Interviewer: This site on 7-methyl-GTP pyrophosphatase from Alcanivorax borkumensis sets nonpolar helix surface beside a strand with exposed backbone, with charged residues around both. How does a 90-residue minibinder cover the greasy part while satisfying the polar groups?

The target sequence: MTDQTPTLLLASSSPFRRQLLDKLKLDFIHQSPDIDESRHEDESPTALVMRLAREKALALADQHPNTLIIGSDQVAVIGNQVLGKPGDRDTAIRQLSAASGKRVSFLTGLCLLNTATGRSQVVCDPFHVQFRTLKPAQIERYVDIEQPLNCAGSFKSEGLGIVLFKALEGRDPNTLVGLPLIILTEFLAAEGVQLPL

The starting binder: MSYTLEEFKEAIREYGFDLSEKEIEELAELMLKGQLYVAALQAMGQNMPFIVSLFLAAYEEGKSIEQVLKIFLGFQERKEVKEKIKEIEQ

In silico complex, binder last:
């Protein structure tokens, strides 16, 4: 532990978030938080991802003094309706049929918690996927090839899913994958960690 | 320190939420009505993306900014917000 740079902790079990964070060339540890991720009644998707990002970081705070803890959470929405993981082929087909020709927004909450001071920074960072108009046969073939049954919205943007999109719009493509790195850079600077090192 | 309605609208557009122009106007008006909270949060070191996200949550849920602060700030942080507002109003 250095006196000048606090420990950095990713509060996530996601290998994708770990791979994203590796892009910043920082040493960090990771630990899975154990929280109730249920959506509250009347909770907007924005509030949901901000709350869960914060709660994931807070869940590990007592164990990690003098640590900067990164929490994150993500949902896919059409309008105000959250798209869950489909779980099976027929649901995946229905989700993609509903997304056809529409804009799907990925809302990603990000929290940076400084356990030495108790201060936190929290945001919701949106990223938008405009879908092509898709024929039923295209949707069936995509689902059978990629098998996106554990993916919110029934697609993988870093895989074959790119062929389904008309456009991508947002600040940071890493936000779509699961961790807003451009904003995290700002959060880290505010805590005295200037990137690049 | 103080924002105009147009400055709030630009801040909202900058962060890329999927909002109609009518929704941007309504959210910006909510932020303008709550500008003492905006100023207090900034004085506490909170950044504009958090502040916009907070007010967006309030707007989407039809809640007051005070109700949303109970969700996202702890007791000591909420006490500090009140203290900063008093300092600004003097």
């Amino acid at each position: 532990m250095t006196d000048q740079t606090p420990t950095l902790l990713l509060a996530s079990s996601s290998p994708f978030r770990r791979q994203l964070l590796d892009k910043l060339k920082l040493d960090f540890i990771h630990q899975s938080p154990d929280i109730d991720e249920s959506r509250h009644e009347d909770e907007s998707p924005t509030a949901l991802v901000m709350r869960l990002a914060r709660e994931k970081a807070l869940a590990l705070a007592d164990q990690h003094p003098n640590t900067l803890i990164i929490g994150s959470d993500q949902v896919a929405v059409i309008g105000n309706q959250v798209l869950g993981k489909p779980g099976d082929r027929d649901t995946a087909i229905r989700q993609l049929s509903a997304a056809s020709g529409k804009r799907v927004s990925f809302l990603t909450g990000l929290c940076l918690l400084n356990t030495a001071t108790g201060r936190s920074q929290v945001v919701c960072d949106p990223f938008h996927v405009q879908f092509r108009t898709l024929k039923p046969a295209q949707i069936e073939r995509y689902v059978d090839i990629e098998q996106p049954l554990n993916c919110a919205g029934s697609f993988k943007s870093e895989g074959l899913g790119i062929v389904l999109f008309k456009a991508l719009e947002g600040r940071d493509p890493n936000t779509l994958v699961g961790l807003p790195l451009i904003i995290l850079t700002e959060f880290l600077a505010a805590e005295g960690v200037q990137l690049p090192l | 320190m103080s924002y105009t309605l147009e400055e709030f609208k630009e801040a909202i557009r900058e962060y890329g939420f999927d909002l109609s122009e009518k929704e941007i106007e309504e959210l910006a008006e909510l932020m303008l009505k709550g500008q003492l909270y905006v100023a207090a949060l900034q004085a506490m070191g909170q950044n504009m993306p958090f502040i916009v996200s907070l007010f967006l949550a309030a707007y989407e849920e039809g809640k007051s900014i005070e109700q949303v602060l109970k969700i996202f700030l702890g007791f000591q942080e909420r006490k500090e917000v009140k203290e900063k507002i008093k300092e600004i109003e003097q």

Designer: The starting design lays its third helix against target Ala47, Met50 and Val123, with a loop and the fourth helix adding contacts. All structures and outcomes here are predicted, not measured.

Interviewer: Would Y15A disrupt binding?

Designer: No, it greatly enhances predicted binding and becomes the running best. In the first helix, tyrosine and alanine alike only graze target Pro126 and Arg171. Binder Ile71 gains a backbone hydrogen bond to target Arg54, but the local contacts don't explain so large a gain.

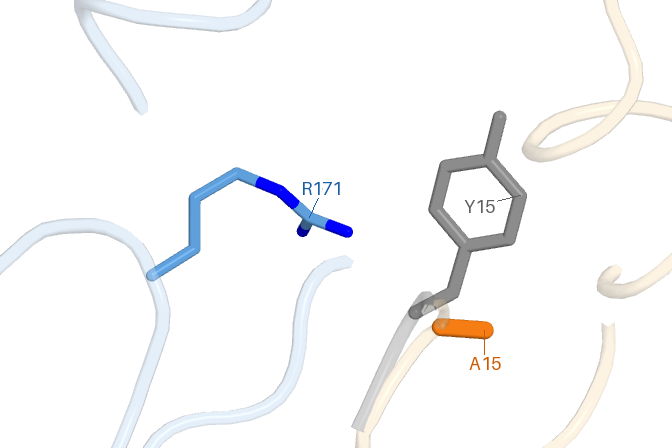
Y15A near target Arg171, with the old side chain gray, the new one orange and target residues blue. Here and below, any dashes link polar atoms that lie close in one sampled model; only those that persist from model to model count as bonds in the text.

Interviewer: Is weaker binding predicted on adding E14D and A57V?

Designer: No, better binding is predicted, and both carry forward. Binder residue 14 keeps its backbone hydrogen bond to target Arg171. In the third helix, alanine touches target Ala47, while valine also reaches Thr46. A snugger fit may be responsible, though neither substitution is isolated.

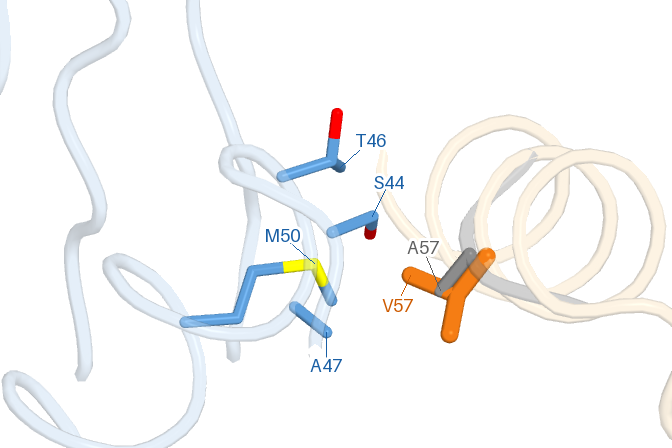
A57V beside target Ser44, Thr46, Ala47 and Met50.

Interviewer: Would you keep or drop a mutant with M44W and L54E?

Designer: Drop it; predicted binding suffers badly. Binder Met44 and Leu54 only brush target Arg119 and Met50, respectively, and the mutant cannot be placed reliably. A charge beside nonpolar Met50 could be costly, but so could the bulky tryptophan.

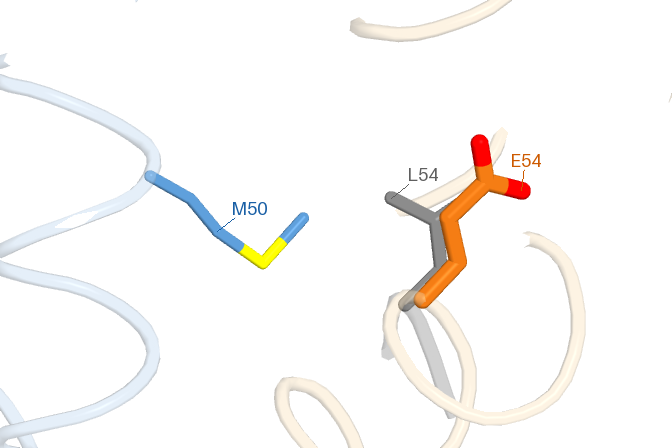
L54E beside target Met50.

Interviewer: Would F72M disrupt binding?

Designer: No, modelled binding looks undisturbed. In the fourth helix, Phe72 rests against target Ala47, Met50 and Arg51. Methionine keeps the first two contacts and the backbone hydrogen bond to target Arg54, so a flexible nonpolar chain seems sufficient. With no gain, phenylalanine stays.

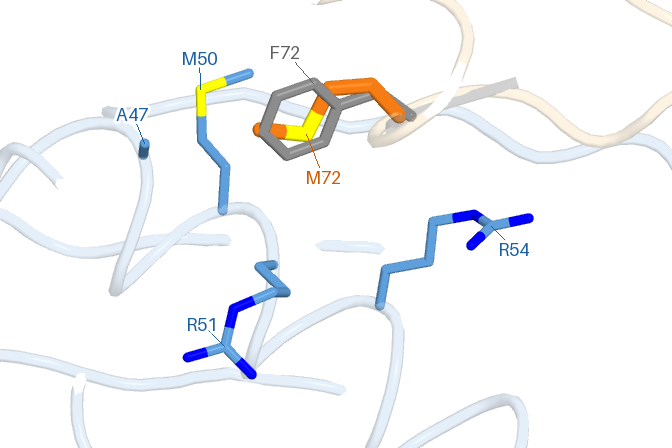
F72M among target Ala47, Met50, Arg51 and Arg54.

Interviewer: Would one expect Q46F to bind less well than the running best?

Designer: No, comparable binding is expected. This loop residue trades a hydrogen bond to the backbone of target Ser120 for packing against Arg119, which also gains polar contacts with binder Met44 and Glu77. The exchange appears even, and Gln46 remains.

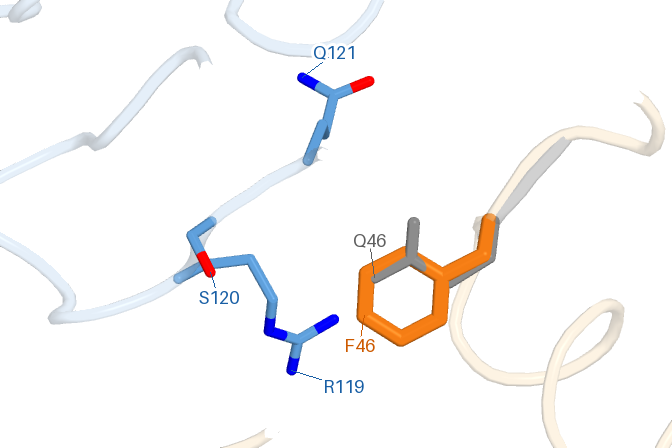
Q46F beside target Arg119, Ser120 and Gln121.

Interviewer: Would you keep N47V or drop it?

Designer: Either way; predicted binding doesn't shift. The loop's asparagine skims target Glu186 and Phe187, whereas valine settles against both. The closer contact brings no evident benefit, so the running best retains Asn47.

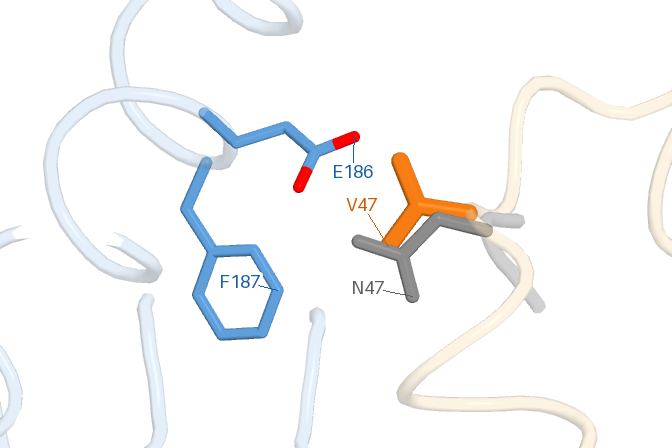
N47V beside target Glu186 and Phe187.

Interviewer: Would V57L disrupt binding?

Designer: Yes, predicted binding is severely disrupted. Leucine keeps valine's contacts with target Thr46 and Ala47 and adds Met50, but binder Glu60 loses its packing against target Ser44 and its hydrogen bond to Thr46. The longer side chain probably wedges the helix away from its neighbouring partners.

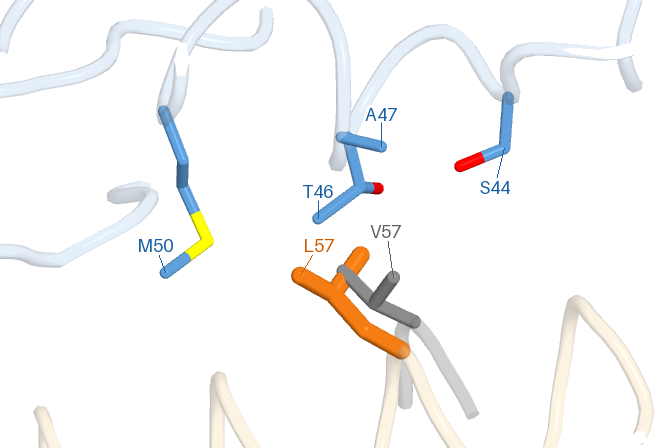
V57L beside target Ser44, Thr46, Ala47 and Met50.

Interviewer: Is weaker binding expected from L56Y with F72I?

Designer: Yes, much weaker binding is predicted. Tyrosine leans on target Thr46, which leucine hardly reaches. Isoleucine keeps target Met50 but loses Ala47 and Arg51. Its branched shape may fit less well than phenylalanine or methionine, although the tyrosine could share the blame.

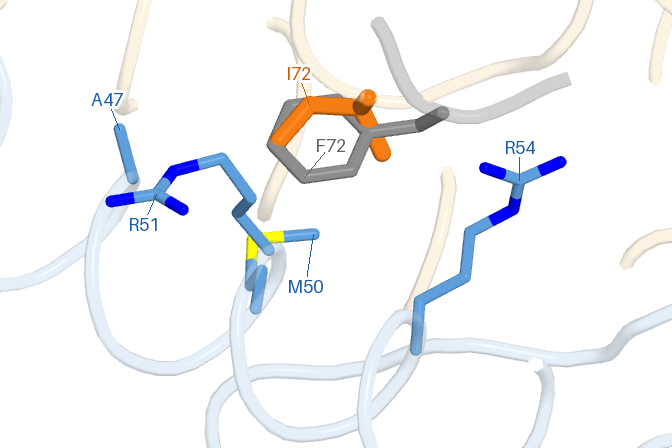
F72I among target Ala47, Met50, Arg51 and Arg54.

Interviewer: Keep or drop S53F with E60Y?

Designer: Drop it; computed binding is far poorer. Binder Ser53 sits against target Met50 and hydrogen-bonds to the Cys124 backbone, while binder Glu60 bonds to target Ser44 and Thr46. With both aromatic, no dependable arrangement emerges. Crowding is plausible, but this pair cannot tell us where.

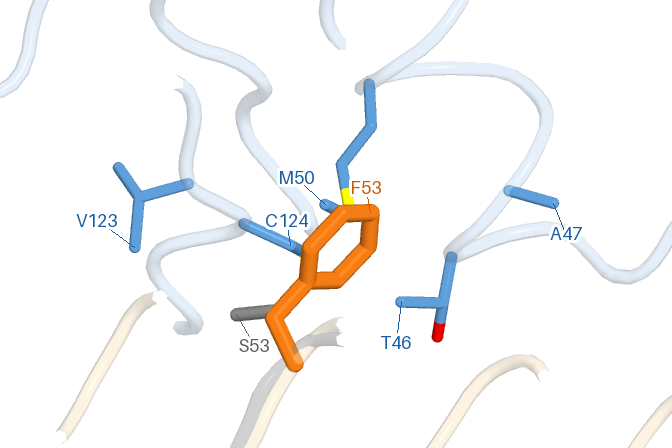
S53F laid onto the earlier design's pose, with target Thr46, Ala47, Met50, Val123 and Cys124.

Interviewer: Would N47G disrupt binding?

Designer: Yes, predicted binding falls sharply. Asparagine's light touch on target Glu186 and Phe187 gives way to no stable contact, and the binder shifts position. Since valine is tolerated here, I infer that glycine makes the loop too flexible.

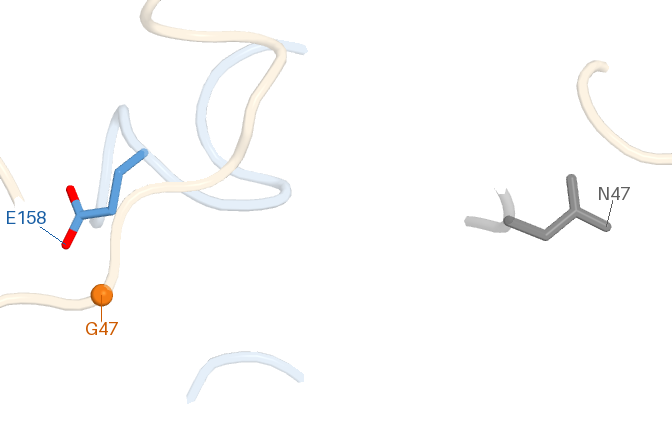
N47G with the old binder laid onto the new pose, showing target Glu158.

Interviewer: Would one expect E77Q to bind less well?

Designer: No, similar binding is expected. In the fifth helix, glutamine preserves glutamate's hydrogen bond to the backbone of target Ser120 and adds packing against Arg119, though binder Gln46 loses its own bond to Ser120. The charge seems dispensable, but Glu77 stays.

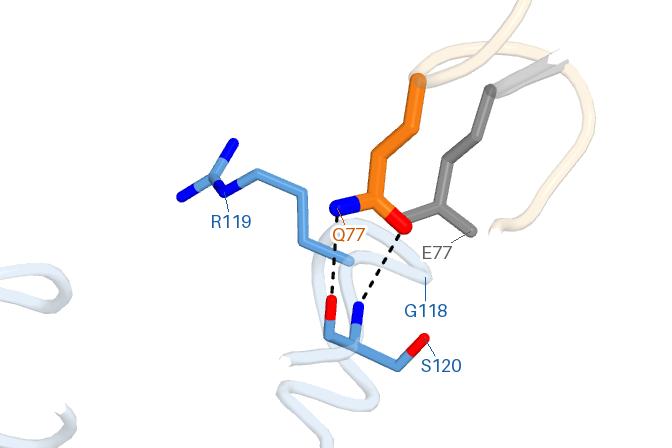
E77Q beside target Gly118, Arg119 and Ser120.

Interviewer: Would you keep M44L with V57F?

Designer: I would drop it; modelled binding suffers greatly. Binder residue 44 only grazes target Arg119 either way. Phenylalanine contacts target Ala47 and Met50 in place of valine's Thr46 and Ala47, and binder Glu61 loses packing against target Ser44. The resemblance to V57L suggests excess bulk at 57, without clearing M44L.

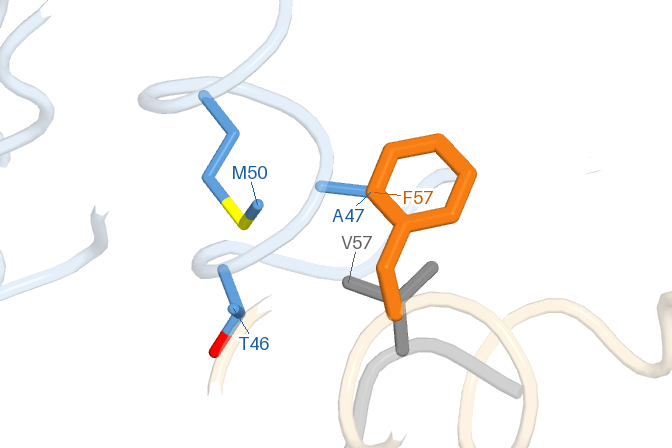
V57F beside target Thr46, Ala47 and Met50.

Interviewer: Would L73F disrupt binding?

Designer: Yes, predicted binding weakens. This loop leucine just brushes target Arg54, and phenylalanine finds no lasting partner. Hydrogen bonds from binder Ile71 to target Arg54 and from binder Glu77 to target Ser120 disappear, so the ring may unsettle its surroundings.

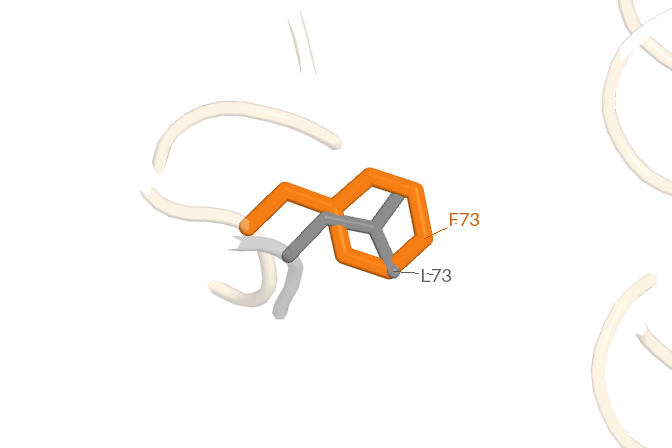
L73F, with no target residue close enough to be drawn.

Interviewer: Is weaker binding predicted for F17Y with L56K?

Designer: No, comparable binding is expected. Tyrosine keeps the loop phenylalanine's contacts with target Cys124 and Pro126 and adds Thr46 and Leu107. Lysine hydrogen-bonds to target Thr46, which leucine only skims. However, binder Gln46, Ser53 and Glu60 lose hydrogen bonds. Gains and losses may cancel, and neither substitution carries forward.

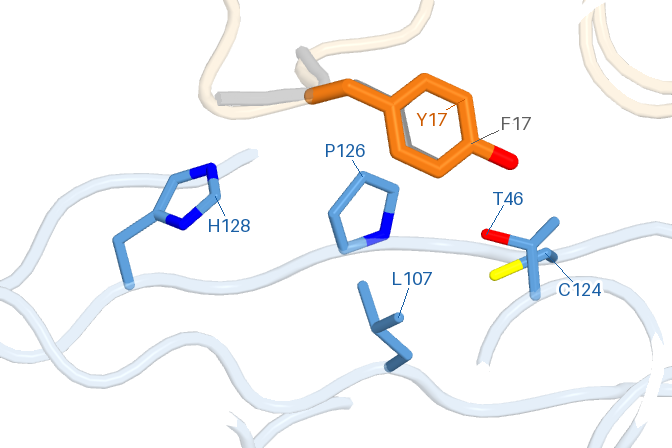
F17Y among target Thr46, Leu107, Cys124, Pro126 and His128.

Interviewer: Keep or drop S53Y?

Designer: Drop it; predicted binding is far worse. Serine fits against target Met50 and the Cys124 backbone, whereas the tyrosine mutant has no trustworthy placement. The previous mutant loses serine's hydrogen bond at no net cost, so lack of room for a ring is the likelier explanation, and it fits the S53F mutant too.

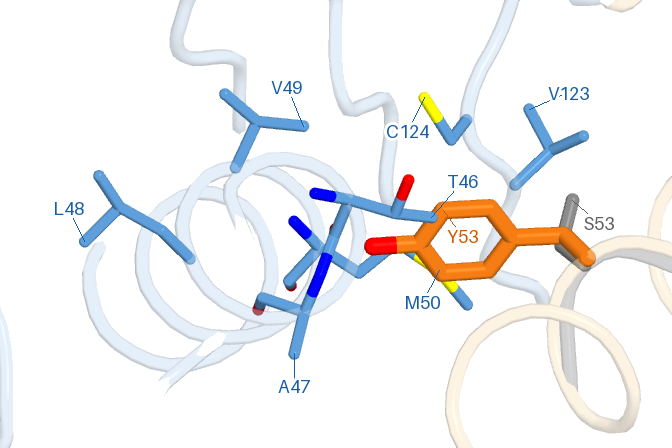
S53Y laid onto the earlier design's pose, with target residues including Thr46, Ala47, Met50, Val123 and Cys124.

Interviewer: Would G16F disrupt binding?

Designer: Yes, modelled binding is heavily disrupted. Glycine's backbone hydrogen-bonds to target His128. Phenylalanine gives that up and takes over target Cys124 and Pro126, displacing binder Phe17 toward target Gly170. The loop may need glycine's small size or backbone freedom to hold its arrangement.

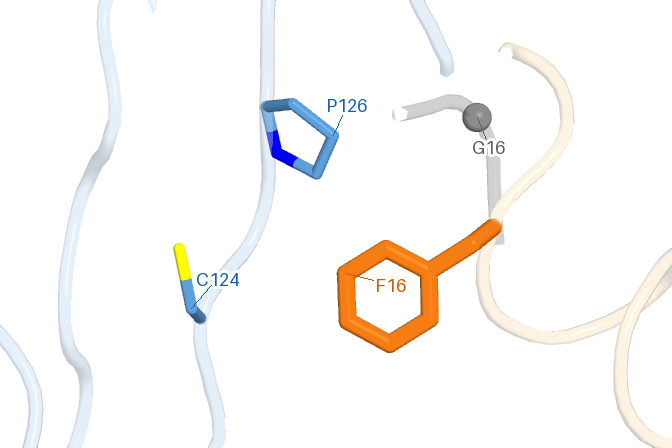
G16F beside target Cys124 and Pro126.

Interviewer: Would one expect E77L to bind less well than the running best?

Designer: Yes, weaker binding is predicted. Leucine loses glutamate's hydrogen bond to the backbone of target Ser120 and makes no consistent contact, while binder Gln46 and Ile71 also lose hydrogen bonds. Given that glutamine is tolerated, a polar tip seems to be what matters.

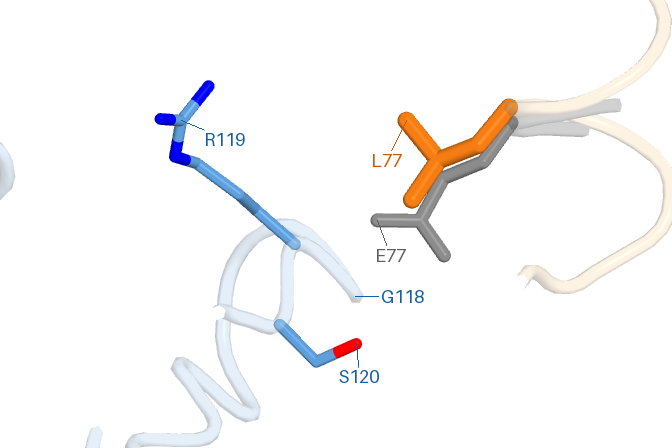
E77L beside target Gly118, Arg119 and Ser120.

Interviewer: Would you keep F50A or drop it?

Designer: Keep it; predicted binding improves, making this the running best. In the third helix, phenylalanine lies against target Val122, while alanine meets Val123. Binder Leu54 now packs against target Met50, and binder Glu77 adds a hydrogen bond to target Ser120. Removing the ring may let the helix seat more closely.

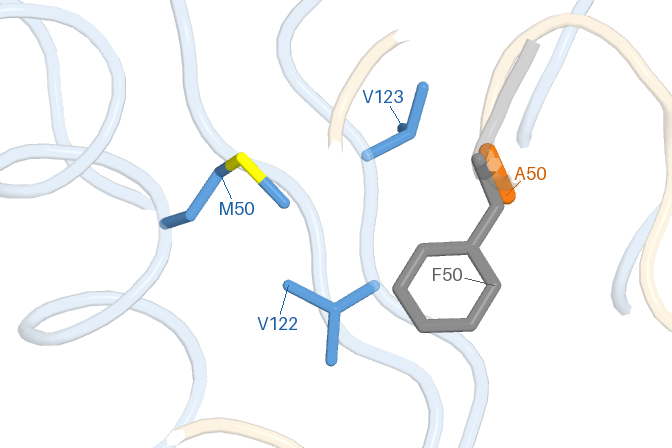
F50A beside target Met50, Val122 and Val123.

Interviewer: Which design comes out best overall?

Designer: The one carrying E14D, Y15A, F50A and A57V, which is predicted to bind far better than the start, with a confidently modelled interface.

Its sequence: MSYTLEEFKEAIRDAGFDLSEKEIEELAELMLKGQLYVAALQAMGQNMPAIVSLFLVAYEEGKSIEQVLKIFLGFQERKEVKEKIKEIEQ

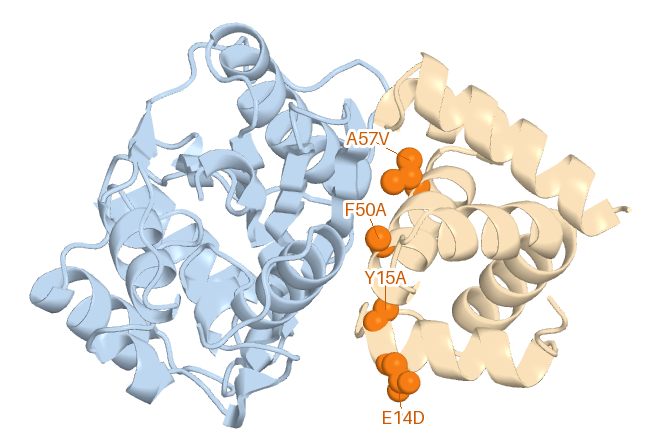
The whole final complex, with the target pale blue, the binder pale orange and side chains that differ from the start as orange spheres.

Interviewer: So what does this target want from a binder?

Designer: The predictions favor compact side chains where the third helix meets target Thr46, Ala47, Met50 and Val123: alanine at binder position 50, serine at 53 and valine at 57, with Leu54 alongside. Position 72 covers the adjoining surface with phenylalanine or methionine. Near target Pro126 and His128, they favor alanine at binder position 15, glycine at 16 and an aromatic ring at 17.

Around that core, the favored design makes polar contacts. Binder Glu60 and Glu61 engage target Ser44, binder Asp18 forms a salt bridge with target Arg103, and glutamate or glutamine at 77 bonds to the backbone of target Ser120.

The predictions argue against rings at binder positions 16, 53 and 73, leucine or anything bulkier at 57, glycine at 47 and leucine at 77. An added contact is worth little here if it pushes its neighbours off the target.